Side-chain changes in a nanobody modelled against Secreted Protein

An arginine on a strand of the target, Secreted Protein, was the most distinctive residue of this site: in the starting model it hydrogen-bonded to the nanobody's CDR1 backbone while a CDR1 tyrosine rested against it. All structures here were computed, and every outcome came from comparing predicted interfaces, with nothing measured.

Target sequence: MKPPVGSYVIDTRTGRLGIVMGHEGPYVQLRPYGGGREWDAEPSAVRHATQAERISVATAYANARSRGEVP

Starting nanobody (VHH) sequence: QVQLQESGGGLVQPGGSLRLSCAASGFIILMYLMSWVRQAPGEGREWVSGIYGVTGETDYADSVKGRFTIARDNVKNTLYLLMDSLKSDDTAVYYCAKDDGGGDGPDLNLGYSWGQGTQVTVSS

Predicted starting complex, target first:
């Protein structure tokens, strides 16, 4: 499956949420929530993130920012 | 700067219990595959347990299943390993490990950031 750019997905190999930034060769390029180093995943290793998963990550990021733990 | 600091190790009798902690800073543990890895004297590193990013699934090496529980507190950004029914074979330095985005899961030779470790000694 090739999710469209901007989609929130789970890399099932690690349980990480990523945001689709593009497709290069056979791979989906993912970025972590809030930015940072991109990584590649095979389309077969990703699935769309649920709303609960997206909210959990957004909440964790907002809390970390309010504590000065991330930029 | 990614930092991982383990604590909670110590000397314990067989059958005893310990809770290890790993305070993380510089990143959000919910967003990564987090693992406990141990190294006994004179041996290579052995993966013990992992907790998967936002999905929160857990997995354990066969040697510790039913005795150890991995957990995390996403508010405190802290990973835990609850160890019960400890045996002499569990004696090791225990490390908290973060997958640095290599994407391959618990690859002990790639993509991991490590803490300093905490010593667990199980002896009668």
């Amino acid at each position: 499956m090739k999710p469209p750019v901007g989609s929130y997905v789970i890399d099932t190999r690690t349980g990480r949420l990523g945001i689709v930034m593009g497709h290069e060769g056979p791979y989906v390029q993912l970025r972590p929530y809030g930015g940072g180093r991109e990584w590649d995943a095979e389309p077969s290793a990703v699935r769309h993130a649920t709303q609960a998963e997206r909210i959990s990550v957004a909440t964790a990021y907002a809390n970390a920012r309010s504590r000065g733990e991330v930029p | 700067q990614v930092q991982l600091q383990e604590s909670g190790g110590g000397l314990v009798q067989p059958g005893g219990s310990l809770r290890l902690s790993c305070a993380a800073s510089g990143f959000i543990i919910l967003m990564y595959l987090m693992s406990w890895v141990r190294q006994a004297p004179g041996e290579g590193r052995e993966w013990v347990s992992g907790i998967y990013g936002v999905t929160g699934e857990t997995d354990y090496a066969d040697s510790v299943k039913g005795r150890f529980t991995i957990a995390r507190d996403n508010v405190k950004n802290t990973l835990y390993l609850l160890m019960d029914s400890l045996k002499s074979d569990d004696t090791a330095v225990y490390y908290c490990a973060k997958d640095d985005g290599g994407g391959d899961g618990p690859d002990l030779n790639l993509g991991y950031s490590w803490g300093q470790g905490t010593q667990v000694t199980v002896s009668s």

Numbering runs sequentially along each chain and follows no antibody scheme. That arginine was target Arg16, and its binder partners were Met31 and Tyr32. Beside it, CDR2 residues Gly53 and Val54 paired main chain to main chain with target Thr14 and Gly15. Binder Ile28, Leu30 and Met31 covered a largely hydrophobic helix face that included target Val57, Ala60, Tyr61 and Ala64. Each variant was made from the best design up to that point, called the baseline, and compared with it.

M31Q gave a poorer predicted binder than the starting design. Binder Met31 had lain against target Tyr33, Val57 and Tyr61. Glutamine kept the backbone hydrogen bond to Arg16 and added a bond to the main chain of Tyr33, but lost the contact with Tyr61. The likely lesson is that a new polar bond did not repay the loss of hydrophobic cover on the helix. Methionine stayed.

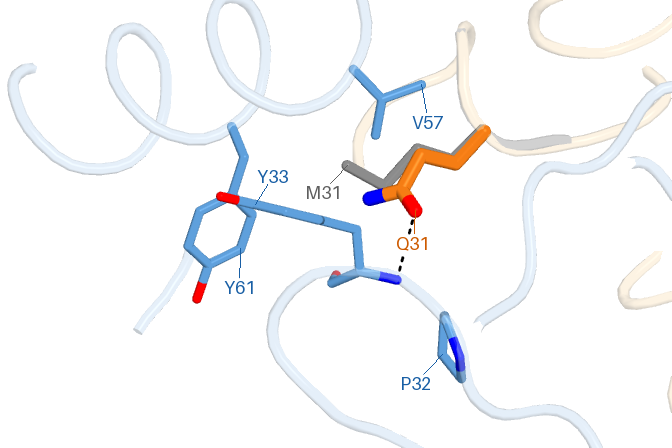
M31Q, with the old side chain in gray, the new one in orange, and target Pro32, Tyr33, Val57 and Tyr61 in blue. Dashes in these pictures mark polar contacts in a single prediction; the text follows the consensus of the predictions, so the two can differ.

With I28V/V54K, the nanobody became a far poorer predicted binder. In the baseline, Ile28 sat among target Ala60, Tyr61, Ala64 and Val70, while binder Val54 leaned on target Glu53 and Val57. The variant could not be placed reliably, so its contacts are unknown. Valine would shorten the reach toward the helix, and lysine would put a long, charged chain where a compact one had fitted. Either could have done the damage, and neither was kept.

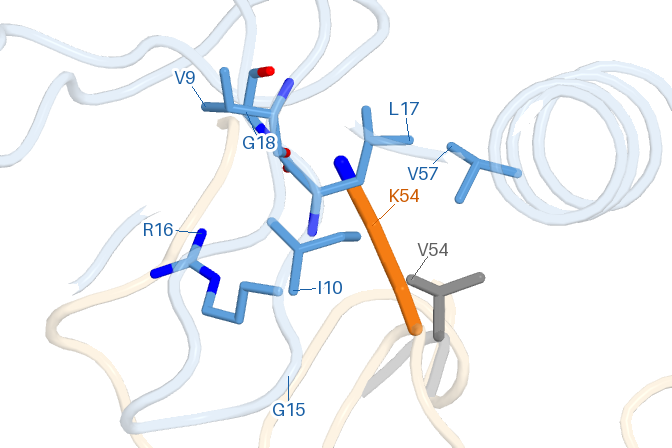
V54K laid onto the baseline pose, near target Ile10, Gly15, Leu17 and Val57.

I28P/Y52Q/D99L was also a much poorer predicted binder and was set aside. It replaced the binder's helix-facing isoleucine, the CDR2 tyrosine lying on target Arg13 and Thr14, and a CDR3 aspartate that only grazed Thr14. Proline restricts the backbone and could have reshaped CDR1, but with three changes and no dependable model of the complex, the loss cannot be assigned to any one of them.

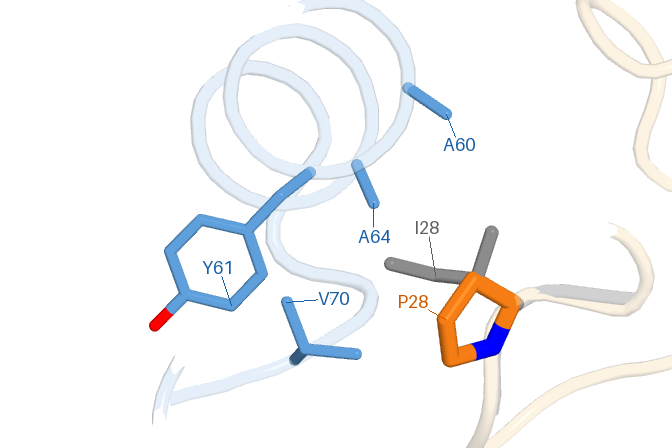
I28P superimposed on the baseline pose, with target Ala60, Tyr61, Ala64 and Val70.

G53D alone produced a far poorer predicted binder. Binder Gly53 had made a main-chain hydrogen bond with target Thr14, and with aspartate there the nanobody had no well-defined position. Glycine lets two backbones approach closely and permits unusual bends, so the added side chain probably crowded or distorted this pairing. The starting design remained the baseline.

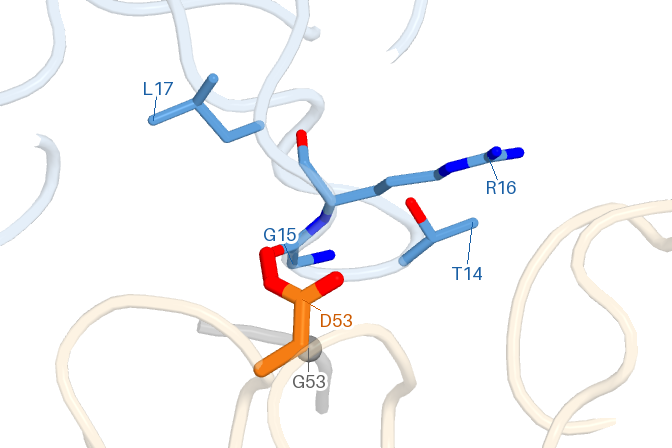
G53D beside target Thr14, Gly15, Arg16 and Leu17.

Predicted binding was much poorer for M31L/Y52M, which was dropped. Both new residues were hydrophobic, yet no trustworthy complex emerged. Leucine branches where methionine is slender and may have fitted differently against target Tyr33, Val57 and Tyr61, while methionine at binder position 52 gave up the flat ring that had covered target Arg13 and Thr14. The two effects were not separated.

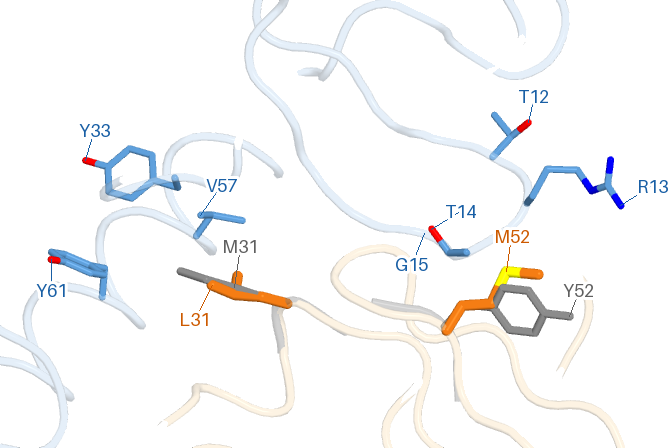
M31L and Y52M, with target Arg13, Thr14, Tyr33, Val57 and Tyr61.

M31F/G111D made a better predicted binder and became the baseline. Binder Phe31 kept the backbone bond to target Arg16 and lay against Val57 and Tyr61, though it did not engage Tyr33 in this model. Position 111, in CDR3, had no consistent contact as either glycine or aspartate. An aromatic ring on a hydrophobic helix face is the more visible explanation, but neither change was tested alone, so the credit belongs to the pair.

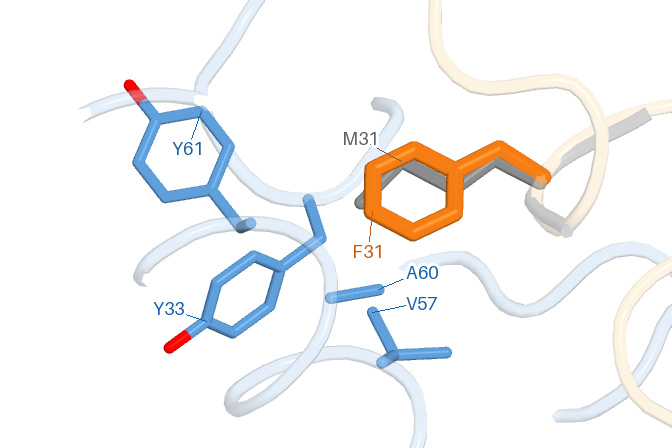
M31F among target Tyr33, Val57, Ala60 and Tyr61.

Against this new baseline, F31I/Y52S/G53S was a far poorer predicted binder. It removed the rings facing the target's helix and its Arg13 and Thr14, and it put a side chain on binder position 53. No reliable binding geometry was found. The result agreed with a need for glycine at 53, although the accompanying changes kept it from showing that even serine is too large.

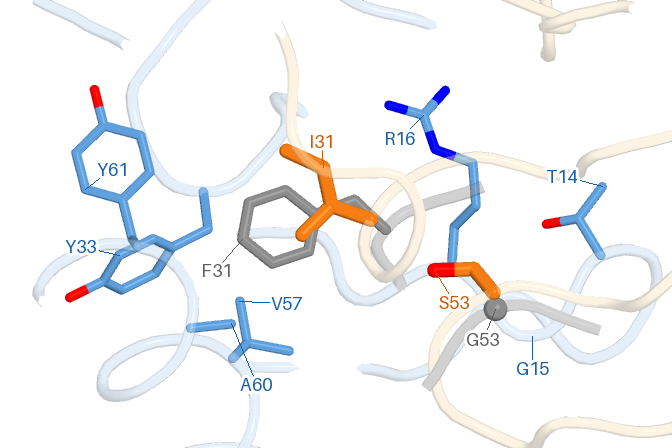
F31I and G53S, with target Thr14, Gly15, Arg16, Val57 and Tyr61.

I28P/F31L/Y52Q likewise came out a much poorer predicted binder, leaving the baseline as it was. Binder Ile28 and Phe31 had both touched target Tyr61, so this variant altered much of the helix contact at once while also removing the CDR2 ring. Its placement was too uncertain to interpret, but weakening both parts of the site together is a plausible cause.

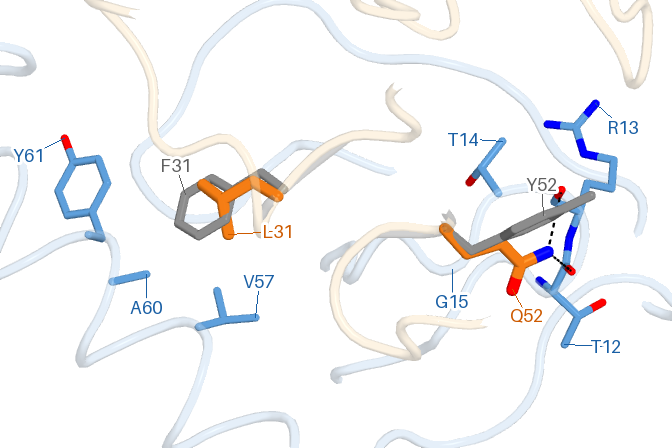
Y52Q and F31L, with target Arg13, Thr14, Val57, Ala60 and Tyr61.

A far poorer predicted binder resulted from T55W/G103Q, and it was discarded. Binder Thr55 had sat against target Gly15, and Gly103 in CDR3 had brushed target Arg13 and Thr14. Contact with a glycine means contact with the main chain, which may leave little room for tryptophan. Glutamine could also have changed the bend of CDR3, and there was no credible complex to distinguish these ideas.

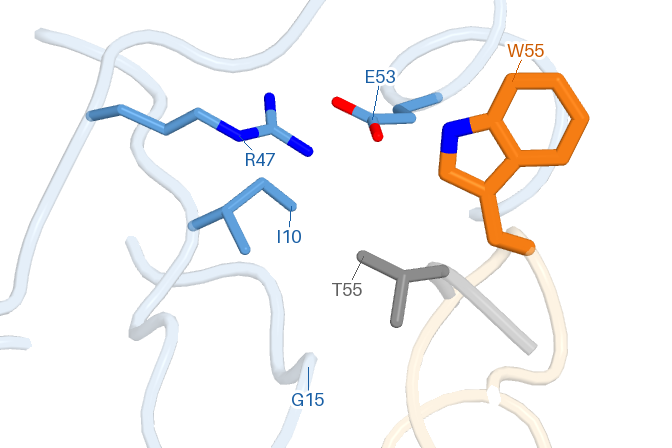
T55W laid onto the baseline pose, near target Ile10, Gly15, Arg47 and Glu53.

Y32W/T55D/D104W left predicted binding much poorer as well. In the baseline, binder Tyr32 rested on target Arg16, Thr55 on Gly15, and Asp104 just reached Arg13. The variant did not settle convincingly on the target. Aspartate at 55 might have been costly to bury, or either tryptophan too bulky, and none of the three was carried forward.

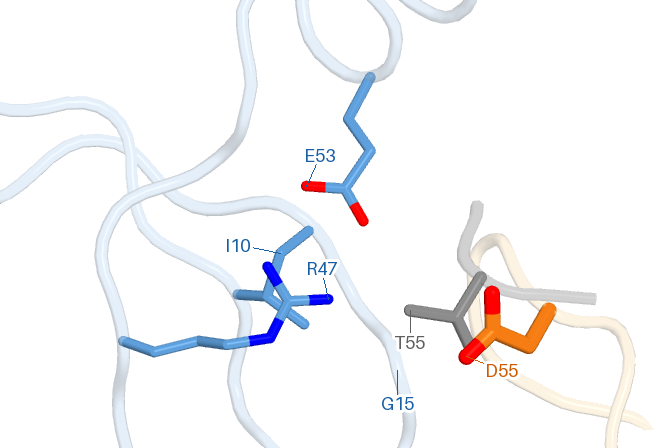
T55D with target Ile10, Gly15, Arg47 and Glu53.

On its own, Y52A gave a poorer predicted binder, so tyrosine stayed in the baseline. The ring's contact with target Arg13 and Thr14 shrank to a faint touch on Thr14 and Gly15. The complex was still well defined, however, and binder Thr55 gained a main-chain hydrogen bond with target Gly15. Removing the ring apparently let CDR2 pair further along the strand, without making up for the lost surface.

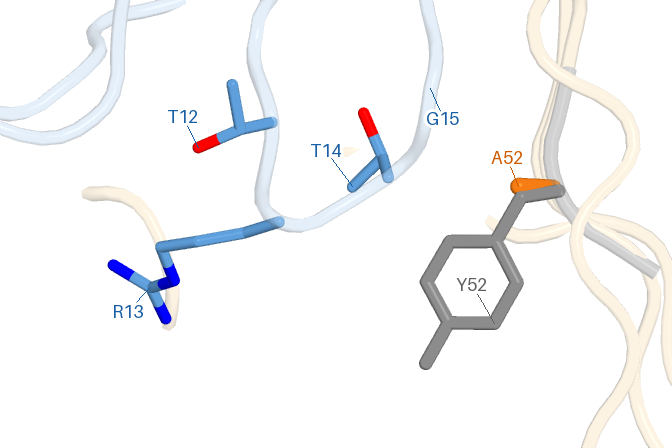
Y52A beside target Thr12, Arg13, Thr14 and Gly15.

G105H left predicted binding essentially unchanged and was not adopted. Neither glycine nor histidine at this CDR3 position held a lasting contact with the target, which fits a side chain lying outside the interface.

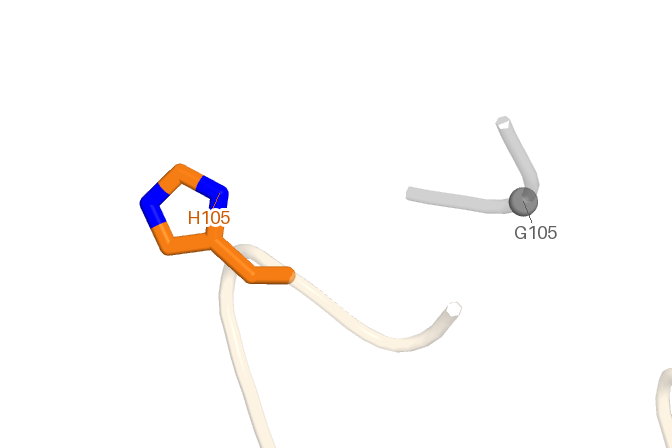
G105H, with the old binder laid onto the new pose and no target residue near enough to draw.

G26F/Y52A/P106R was a better predicted binder, and all three changes entered the baseline. Binder Phe26 lightly touched target Glu69 and Val70, where glycine had only skimmed Glu69. Arg106, like the proline before it, made no persistent contact. Ala52 behaved as before, with binder Thr55 again bonding to the backbone of target Gly15. In addition, binder Asp111 now formed a salt bridge with target Arg37. Since Y52A alone had been unfavorable, the gain presumably depended on one or both of its companions. Replacing the proline may have let CDR3 bring Asp111 into range, though no variant isolated that effect.

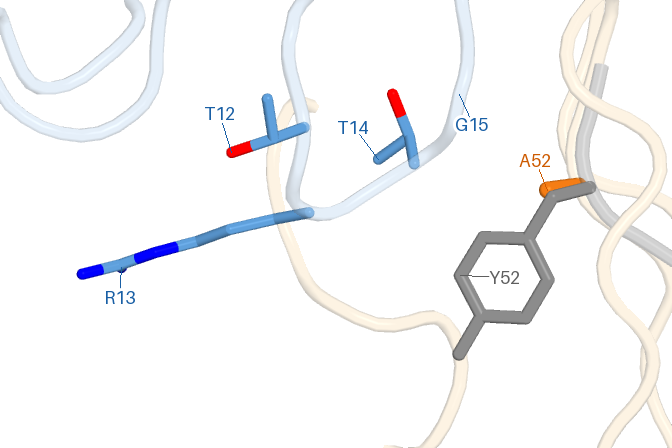
Y52A as part of the triple change, with target Thr12, Arg13, Thr14 and Gly15.

I28L/D111G turned that design into a poorer predicted binder and was rejected. Binder Leu28 still met target Ala60, Ala64 and Val70 but no longer Tyr61, and Gly111 gave up the salt bridge to target Arg37. Either loss could account for the decline. Leucine and isoleucine are the same size, so the missing Tyr61 contact probably reflected where the side chain branches.

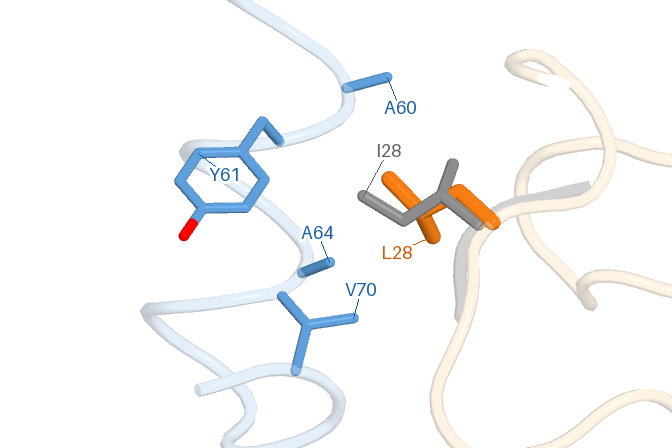
I28L among target Ala60, Tyr61, Ala64 and Val70.

For V54M/T55H, predicted binding was far poorer, and the baseline stood. Binder Val54 and Thr55 had both been bonded to the backbone of target Gly15, with valine against Glu53 and Val57 and threonine against Ile10. The variant had no clear docked arrangement. Both original residues are compact and beta-branched, a shape that favors extended backbone, so larger unbranched or ring-bearing replacements may have disturbed the pairing.

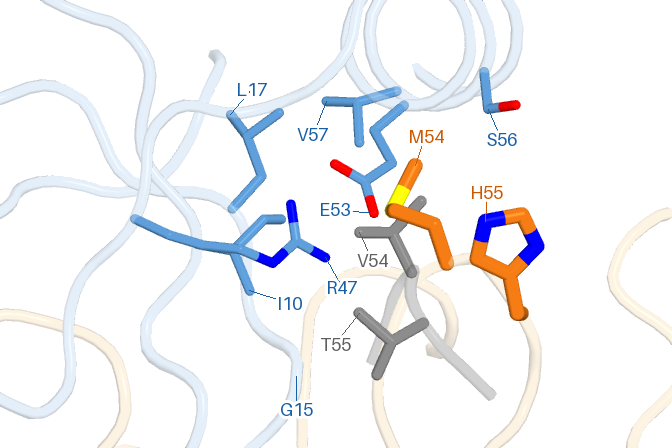
V54M and T55H superimposed on the baseline pose, with target Ile10, Gly15, Glu53 and Val57.

F26I/G53D/G103P yielded a much poorer predicted binder and went no further. Binder Phe26 and Gly103 had made only marginal contacts, whereas Gly53 held the backbone bond to target Thr14. Once again the complex could not be modelled with confidence. G53D had been enough to do this in the starting design, making it the main suspect without clearing the other two.

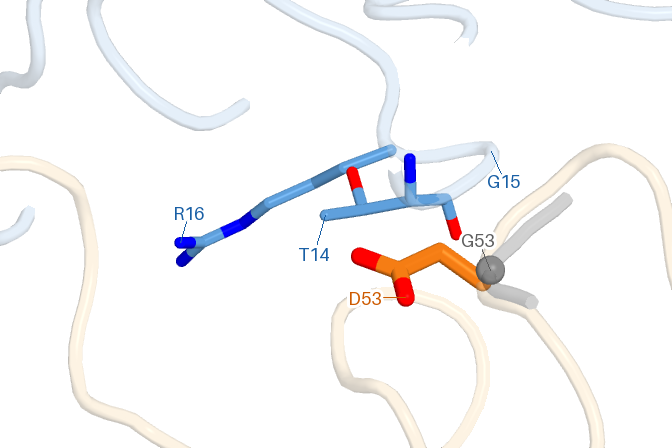
G53D next to target Thr14, Gly15 and Arg16.

I28L/G102A/G103L was a poorer predicted binder than the baseline and was not retained. Leucine at binder position 28 again lost target Tyr61. In CDR3, position 102 traded faint contacts with target Arg13, Trp39 and Asp40 for a faint one with Thr14, and position 103 went from brushing Arg13 and Thr14 to brushing Arg13 and Asp40. Seeing the same Tyr61 loss in both leucine variants suggested a preference for isoleucine, although I28L never appeared alone.

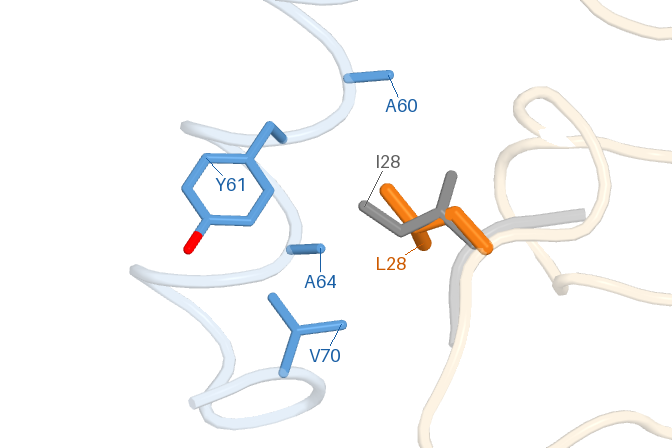
I28L as part of the triple change, with target Ala60, Tyr61, Ala64 and Val70.

D99L by itself made a far better predicted binder and became the baseline. Binder Asp99 had only just reached target Arg16, and leucine made light contact with Thr14 and Arg16, too small a difference to explain so large a gain. Nearby, however, the backbone of binder Gly101 gained a hydrogen bond to Arg16. Leucine may have settled CDR3 into a shape that offered its backbone to the arginine, or spared the cost of partly burying a charge. The same change had been part of I28P/Y52Q/D99L on the starting design, a reminder that a losing combination can contain a change worth testing separately.

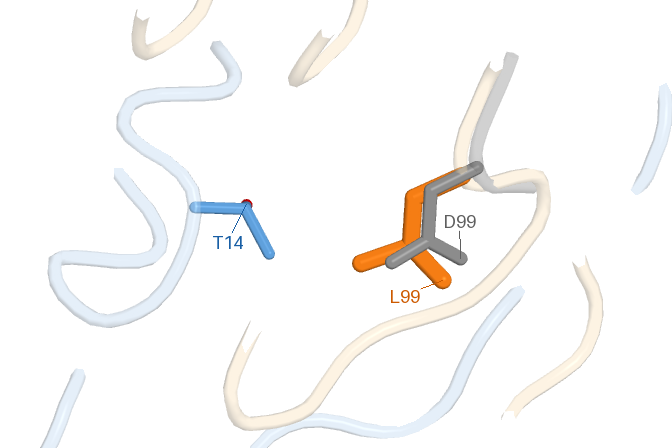
D99L beside target Thr14.

T55R/G101S gave a far poorer predicted binder and was not kept. Binder Thr55 had lain against target Ile10 and paired with Gly15, while Gly101 supplied the new backbone bond to Arg16. No dependable complex was obtained. Arginine may have been too long for the threonine's place, or serine may have disfavored a bend that glycine allowed.

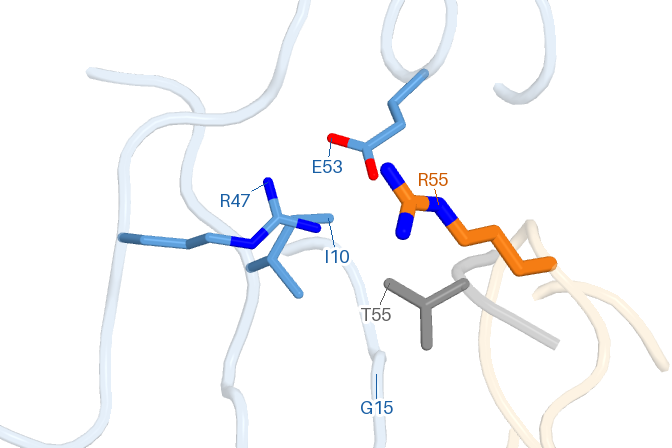
T55R with target Ile10, Gly15, Arg47 and Glu53.

The best design overall therefore carried G26F/M31F/Y52A/D99L/P106R/G111D, and it was a far better predicted binder than the start. In its confidently modelled interface, binder Phe31 touched target Tyr33 as well as Val57 and Tyr61, and the backbones of binder Phe31, Asp100 and Gly101 all hydrogen-bonded to target Arg16.

Final nanobody sequence: QVQLQESGGGLVQPGGSLRLSCAASFFIILFYLMSWVRQAPGEGREWVSGIAGVTGETDYADSVKGRFTIARDNVKNTLYLLMDSLKSDDTAVYYCAKLDGGGDGRDLNLDYSWGQGTQVTVSS

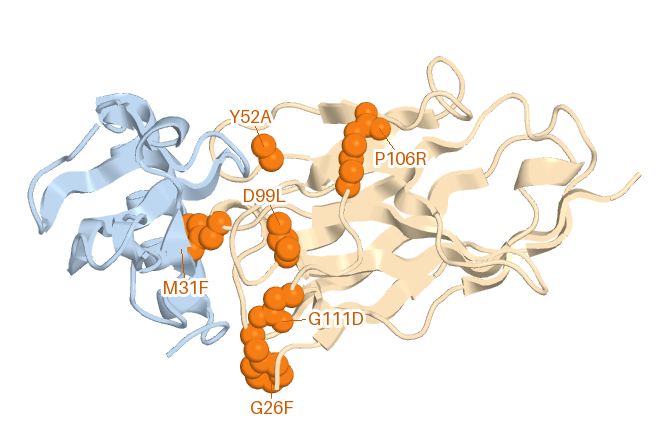
The whole final complex, with the target in pale blue, the binder in pale orange, and the side chains that differ from the start as orange spheres.

Taken together, the predictions favored a binder that covered the target's helix with hydrophobic side chains and met the stretch from Thr14 to Arg16 with its own backbone. In CDR1, that meant isoleucine at 28 and phenylalanine at 31, both reaching target Tyr61, with binder Tyr32 on Arg16 and binder Leu33 on Thr14. In CDR2, it meant glycine at 53 followed by compact, beta-branched residues at 54 and 55. Alanine at 52 was favored only alongside G26F and P106R. In CDR3, leucine in place of aspartate at 99 was the clearest single gain, with the backbone at 100 and 101 engaging target Arg16 and an aspartate at 111 pairing with target Arg37.

The predictions most directly disfavored glutamine at binder position 31 and aspartate at 53. On the weaker evidence of combined changes, they also argued against replacing Ile28 or Gly101, and against bulky or charged side chains at 54 and 55, where the binder's backbone ran close to the target's.